User: The target is the Pyridoxamine 5'-phosphate oxidase N-terminal domain-containing protein.

Target sequence: MTATTTLSDELKTYIDEAKVFATVATNGPGGQPHLTVVWLARDGDDLLFSTTVDRQQGKNLAADPRVTVLINPPEKPYVYAEIRGTATLTPDPDRTLPDQLSLKYTGQRYAEFNPASAQDGDRIVVRVTPRKVVGRF

Starting minibinder: MKYTPQQIIEALYDAYEALRKIERRLERALKDPGASPSERKRLEAALKRVRKPKRKVAEAMMAVNRMR

Structure prediction before any mutation:
């Protein structure tokens, strides 16, 4: 089991080149873990994903910035990275991040891919700064 | 006695949701094809007046985990 404090080059390459569907854990009410699957981007040593301030995920991160991200390729079920980190939340009023992610993952702008997103609450960027990276990646 | 971050978020979320409800009603009114240009202008102005405080509440929510 390897533990580091930053993303390896292999992991960075995989995040950039693959369409990763990352599992994200946040601390919910009463300490209950809340899990979602998100599209993932990288900015240097940090991970980025988009959510809304009023989803349970957004509320959890606002109350407690601890976040864990799991990357586990579906074709290699014993390969994974668990990335434990701290979230920083910033506004995304122009929906820039969901558009960038949607273009990569689907080839469409986000509003075209998901017209129901017009009803979403305010978009935020979640920036995850890794503190510990563990796993067999 | 002390408010937890979770309790602060819950209170802010209630305010945010109230403003979201008003925002959604105004947005539906703007989608009505029968709205005149003057009605549309008034609805757009009202929407801006609701969106600004909604975004300020969202900013307050995002700031909770940075409290000392």
């Amino acid at each position: 089991m390897t533990a580091t404090t930053t993303l390896s080059d292999e992991l960075k390459t995989y995040i950039d080149e693959a369409k990763v569907f990352a599992t994200v854990a946040t601390n919910g009410p009463g300490g209950q873990p809340h899990l979602t699957v998100v599209w993932l981007a990288r900015d240097g040593d940090d991970l980025l994903f988009s959510t809304t301030v009023d989803r349970q995920q957004g509320k959890n991160l606002a109350a407690d910035p601890r976040v864990t991200v799991l990357i586990n390729p579906p074709e290699k079920p014993y390969v994974y990275a668990e990335i434990r980190g701290t979230a920083t939340l910033t506004p995304d009023p122009d929906r820039t991040l969901p558009d960038q992610l949607s273009l990569k993952y689907t080839g469409q702008r986000y509003a075209e891919f998901n017209p129901a997103s017009a009803q979403d609450g305010d978009r935020i960027v979640v920036r995850v700064t890794p503190r510990k990276v563990v796993g067999r990646f | 006695m002390k408010y937890t971050p979770q309790q602060i978020i819950e209170a802010l979320y209630d305010a945010y949701e109230a403003l979201r409800k008003i925002e959604r009603r105004l947005e539906r009114a703007l989608k009505d094809p029968g709205a005149s240009p003057s009605e549309r202008k008034r609805l757009e102005a009202a929407l801006k007046r609701v969106r600004k405080p909604k975004r300020k509440v969202a900013e307050a929510m995002m700031a909770v985990n940075r409290m000392r």

All structures and binding outcomes here are predicted by a model, not measured.

I'm deciding whether to order the binder's P53A mutant. Does it bind better or worse than the starting design?

Expert: Worse; predicted binding drops. Neither proline nor alanine at this spot in helix 2 keeps a contact with the target. Binder N65 shifts from target P65 to L89, but the contacts don't clearly explain the loss.

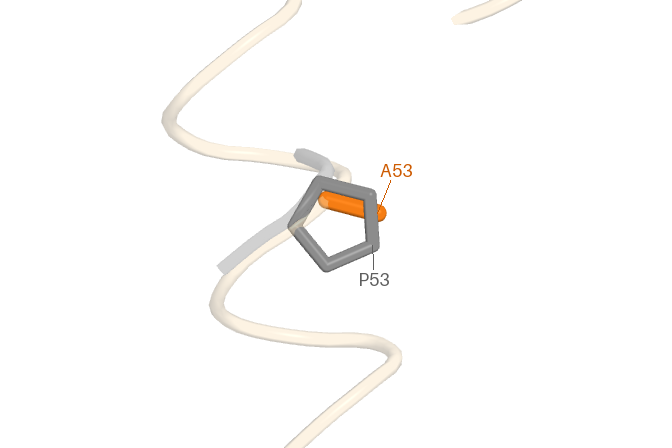
P53A, with the old side chain gray and the new one orange; target residues, otherwise blue, are too distant to appear. The close-ups each come from a single predicted structure, whose polar contacts are dashed; a bond that most other predictions lack is treated as absent in the text.

User: Is R20N worse at binding than the running best?

Expert: Yes, it is predicted to be far worse. From helix 1, R20 hydrogen-bonds to the target backbone at Q119 and D120 and rests against G121. The mutant has no reliable placement, perhaps because asparagine is too short to reach that backbone.

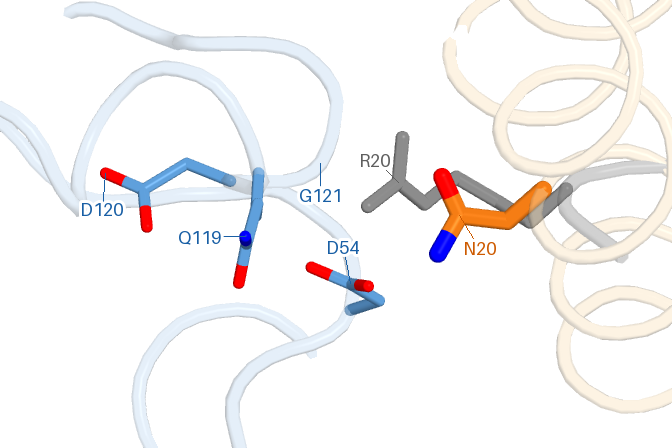
R20N laid onto the earlier pose, with target D54, Q119, D120 and G121.

User: If you tried P5I, what outcome would you anticipate?

Expert: A decline in predicted binding. P5, early in helix 1, touches target A63. Isoleucine loses that contact, and binder I9 also slips off target K59 and A63. The compact proline ring may help seat this end of the helix.

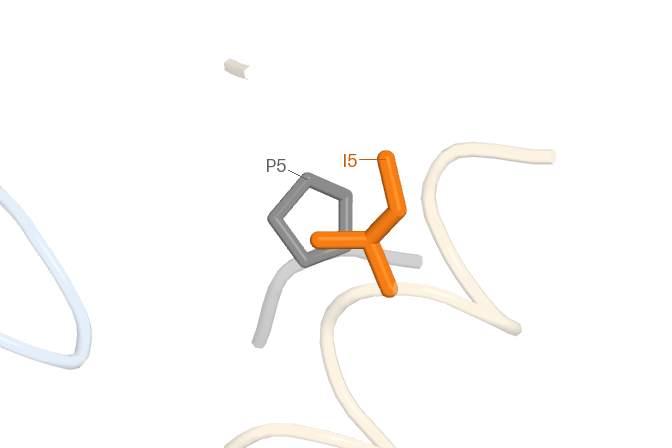
P5I, with the old binder laid onto the new pose.

User: Say what I9Q does to the interaction.

Expert: It greatly loosens the modelled interaction. I9 in helix 1 lies against target K59, A62 and A63. Glutamine keeps both alanine contacts and hydrogen-bonds to the A62 backbone, but loses K59, while binder N65 loses its own backbone bond to target A62. A polar amide seems a poor exchange for hydrophobic packing here.

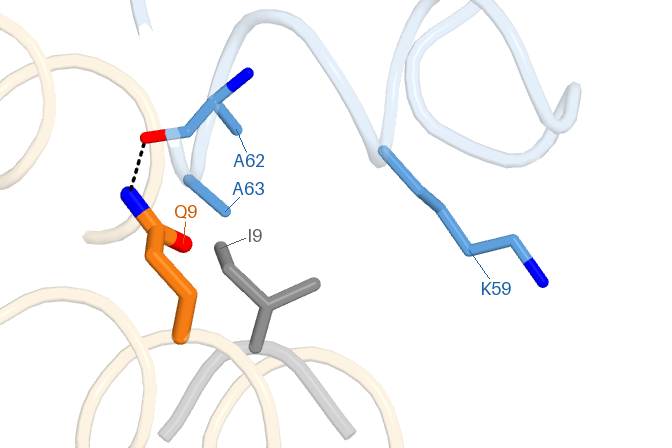
I9Q beside target K59, A62 and A63.

User: Is Y16K going to bind worse?

Expert: Yes, far worse in the prediction. Y16 in helix 1 sits against target V53, D54 and D122, hydrogen-bonding to both the backbone and side chain of D122. With lysine, no convincing complex emerges. A positive charge near two aspartates apparently cannot replace the ring and its hydroxyl.

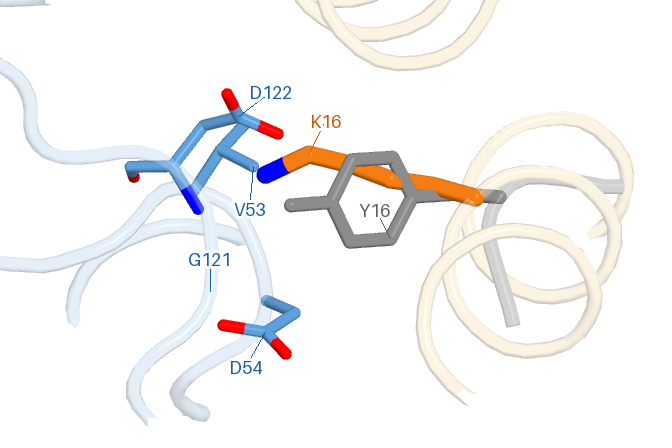
Y16K laid onto the earlier pose, with target V53, D54, G121 and D122.

User: How does I9F change affinity?

Expert: It is predicted to lower it sharply. Isoleucine's fit against target K59, A62 and A63 gives way to an uncertain pose. Phenylalanine is also hydrophobic, so size and shape probably matter against this target helix.

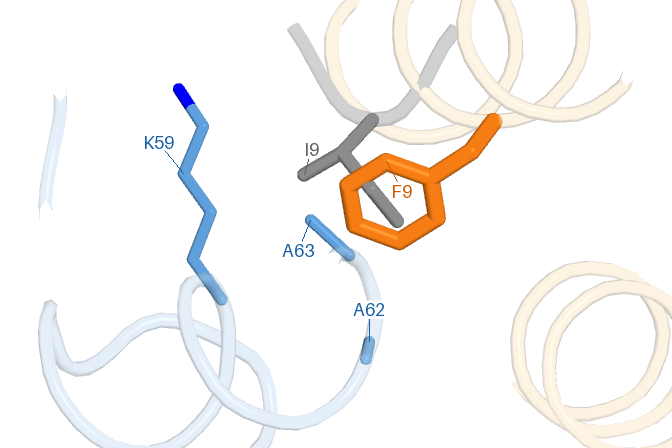
I9F with target K59, A62 and A63.

User: I'm considering ordering Y16Q. Does it bind better or worse than the running best?

Expert: Much worse; computed binding drops steeply. The binder can no longer be placed with confidence. Glutamine can form hydrogen bonds, but presumably cannot cover target V53 and D54 while reaching D122 as tyrosine does.

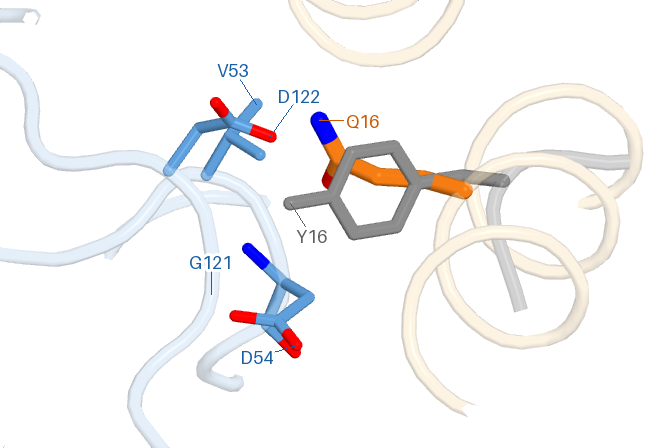
Y16Q laid onto the earlier pose, near target V53, D54, G121 and D122.

User: Is A35V worse at binding than the running best?

Expert: No, it is predicted to be equivalent. This binder loop position has no lasting contact with the target as either alanine or valine.

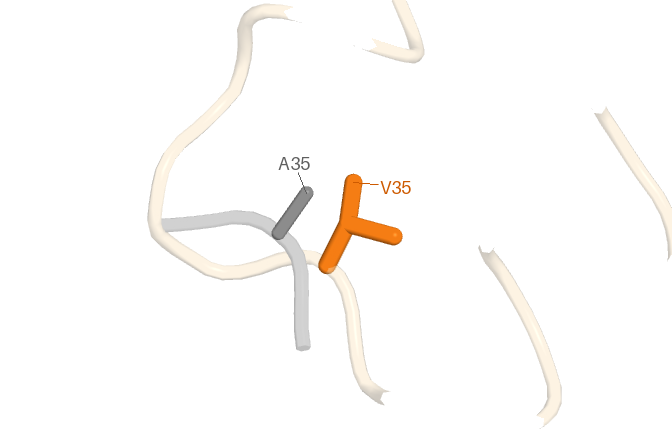
A35V, with no target residue near enough to draw.

User: What would you anticipate from M62Y?

Expert: A large decline in predicted binding. M62 in helix 2 nestles against target L89, T90, P91 and I124, and tyrosine leaves the pose in doubt. Its rigid ring may be too bulky for a patch that accommodates flexible methionine.

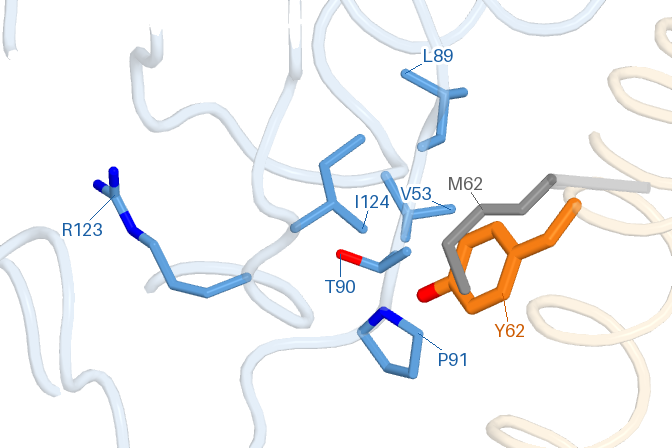
M62Y among target V53, L89, T90, P91, R123 and I124.

User: Say what E17R does to the interaction.

Expert: Nothing notable; the modelled interaction holds. E17 in helix 1 puts a negative charge near target D54. Arginine removes that pairing but forms no stable contact, which suggests the repulsion costs little.

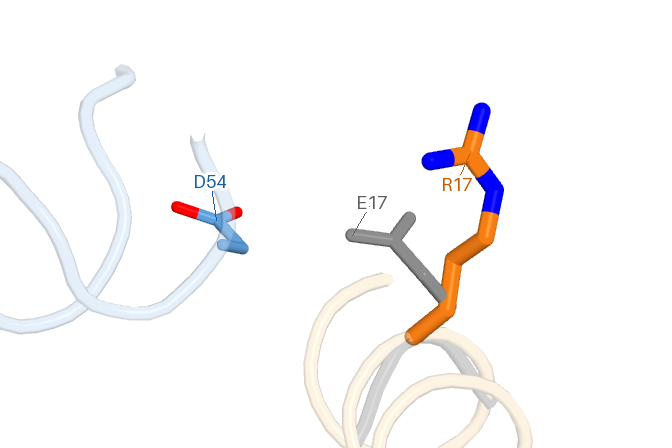
E17R near target D54.

User: Is P5L going to bind worse?

Expert: Yes, it is expected to. Like isoleucine, leucine loses target A63, and binder I9 again leaves target K59 and A63. Binder Y13 gains contacts with target V53 and A62, apparently too little to compensate. The starting design remains the running best.

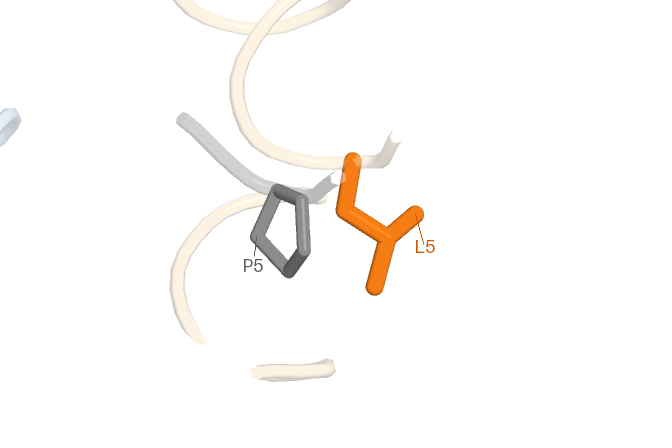
P5L, with the old binder superimposed on the new pose.

User: How does M62V change affinity?

Expert: It raises predicted affinity, and this mutant becomes the running best. Valine keeps only target L89 of methionine's partners, but binder A58 now meets target D122, and binder N65 touches target L89 and hydrogen-bonds to its backbone. A smaller hydrophobic side chain may let helix 2 settle more snugly.

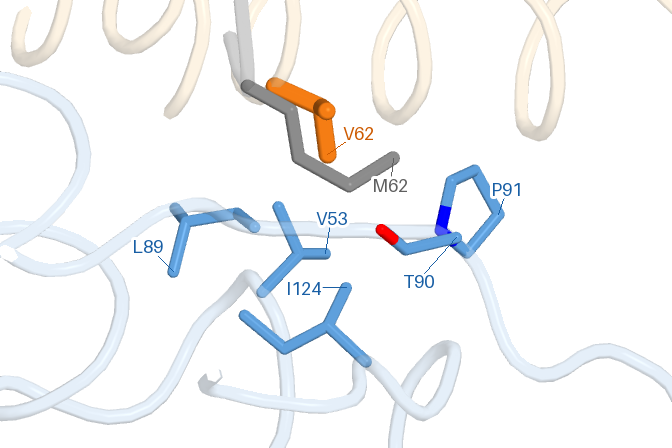
M62V with target V53, L89, T90, P91 and I124.

User: I might order M61I on top of that. Does it bind better or worse?

Expert: Neither, it is predicted to be about the same, so M61 stays. Both side chains reach target V53 from helix 2. In helix 1, binder Y13 gains contacts while P5 and I9 lose some, possibly an even trade.

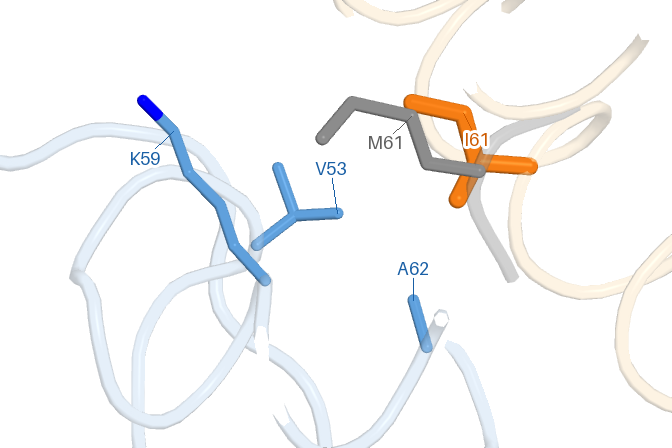
M61I beside target V53, K59 and A62.

User: Is R68Q worse at binding than the running best?

Expert: No, it is predicted to be better, and is carried forward with M62V. At the binder's C-terminus, arginine simply leans on target P65. Glutamine keeps that contact and adds hydrogen bonds to the target backbone at A62 and A63. Its amide probably suits the exposed carbonyls at the end of that helix. Binder V62 also picks up target P91, and binder R55 forms a salt bridge with target D122.

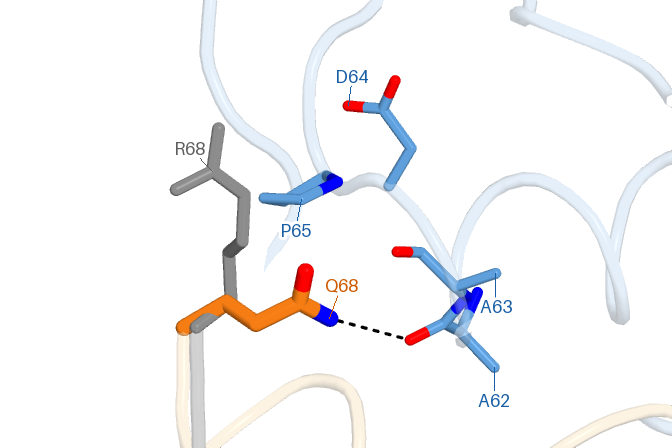
R68Q with target A62, A63, D64 and P65.

User: If you tried N65S, what would you anticipate?

Expert: A decline in computed binding. From helix 2, N65 hydrogen-bonds to the target backbone at L61, A87 and L89. Serine, likely too short, loses those bonds, though it keeps the packing and the main-chain bond to target A62. Binder R66 also lets go of target T88 and T90, and binder Q68 loses its bond to target A62.

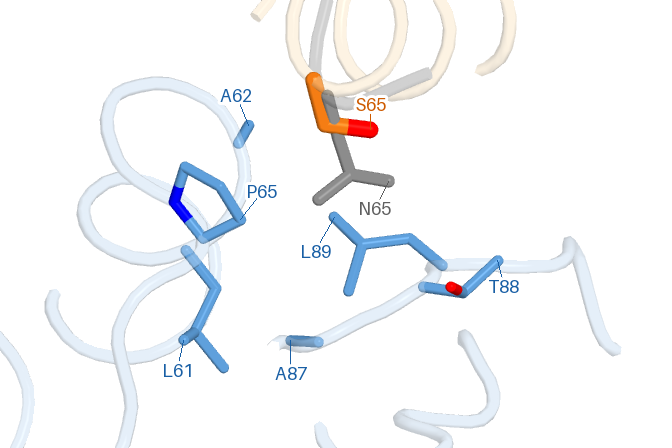
N65S among target L61, A62, P65, A87, T88 and L89.

User: Say what R55H does to the interaction.

Expert: Nothing notable; the predicted interaction holds, and R55 stays. This helix 2 position swaps a salt bridge with target D122 for a hydrogen bond to it, so a full charge seems unnecessary.

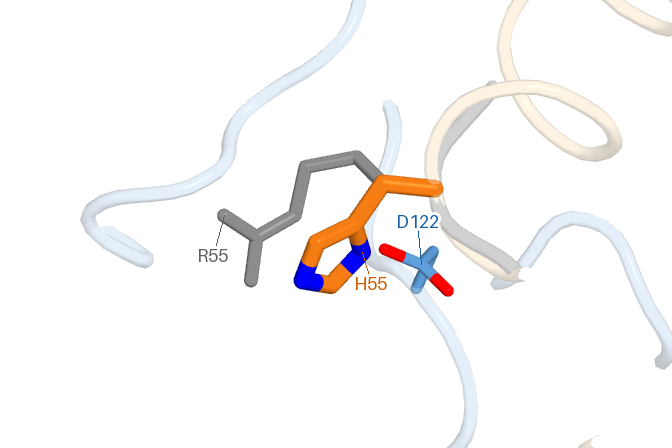
R55H beside target D122.

User: Is I22E going to bind worse?

Expert: No, better by prediction, so the change joins the running best. Neither residue at this helix 1 position holds a target contact, and the salt bridge from binder R55 to target D122 disappears. The contacts don't account for the gain.

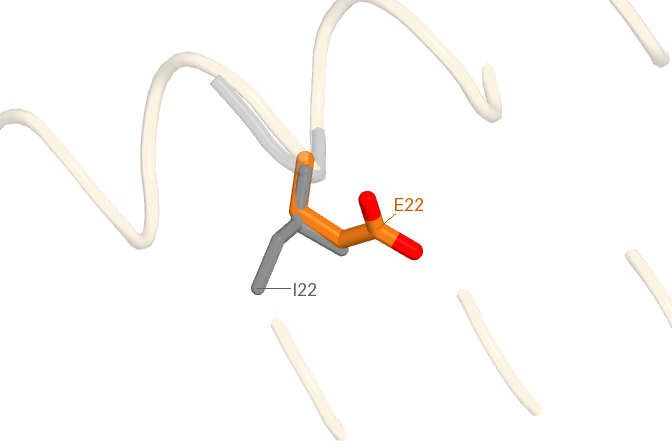
I22E, with no target residue close enough to show.

User: How does V62S change affinity?

Expert: It is predicted to lower it greatly. Valine lies against target L89 and P91, whereas serine only grazes T90, and the binder sits differently. Being small is apparently not enough; this patch seems to need a nonpolar partner.

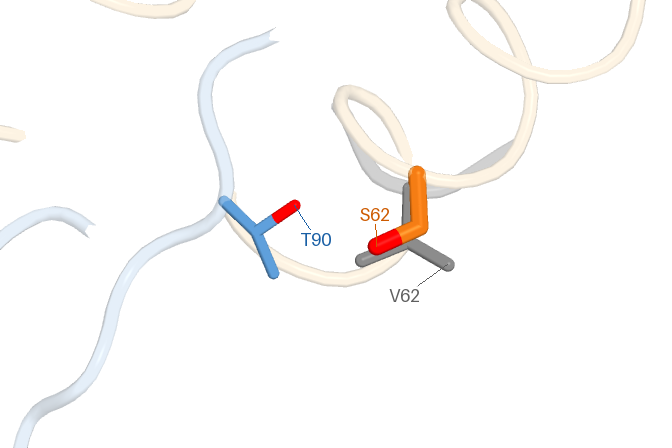
V62S near target T90, with the old binder laid onto the new pose.

User: I'm weighing an order of N65S now that E22 is in place. Better or worse than the running best?

Expert: Worse; predicted binding drops again. Serine once more gives up the bonds to the target backbone at L61, A87 and L89, and binder R66 loses target T88 and T90. That supports the idea that asparagine's reach matters.

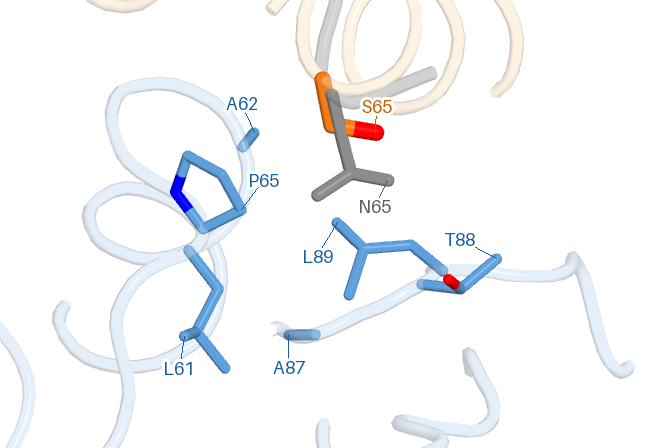
N65S with target L61, A62, P65, A87, T88 and L89.

User: Which design is best overall, and what does this target want from a binder?

Expert: The best carries I22E, M62V and R68Q. It is predicted to bind far better than the start, with a confidently modelled interface.

Final sequence: MKYTPQQIIEALYDAYEALRKEERRLERALKDPGASPSERKRLEAALKRVRKPKRKVAEAMVAVNRMQ

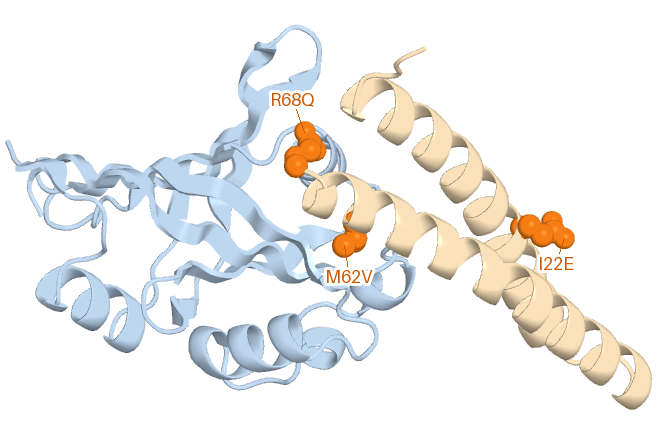
The final complex, with the target pale blue, the binder pale orange and the changed side chains as orange spheres.

On binder helix 1, the predictions favor proline at 5 and isoleucine at 9 against the target helix around A63, tyrosine at 16 to cover target V53 and D54 and bond to D122, and a long arginine at 20 to reach the target backbone at Q119 and D120.

On helix 2 and the tail, they favor methionine or isoleucine at 61 against target V53, a small hydrophobic valine at 62 against target L89 and P91, and amides that hydrogen-bond to the target backbone: asparagine at 65 and glutamine at 68. They also prefer binder E22 and P53, for reasons the contacts leave unclear.

They disfavor larger aliphatic residues at binder position 5, a polar or aromatic replacement at 9, losing the ring at 16, shortening 20 or 65, and a bulky or polar side chain at 62. The charge changes at 17 and 55 make little difference, so shape and backbone hydrogen bonds appear to count for more.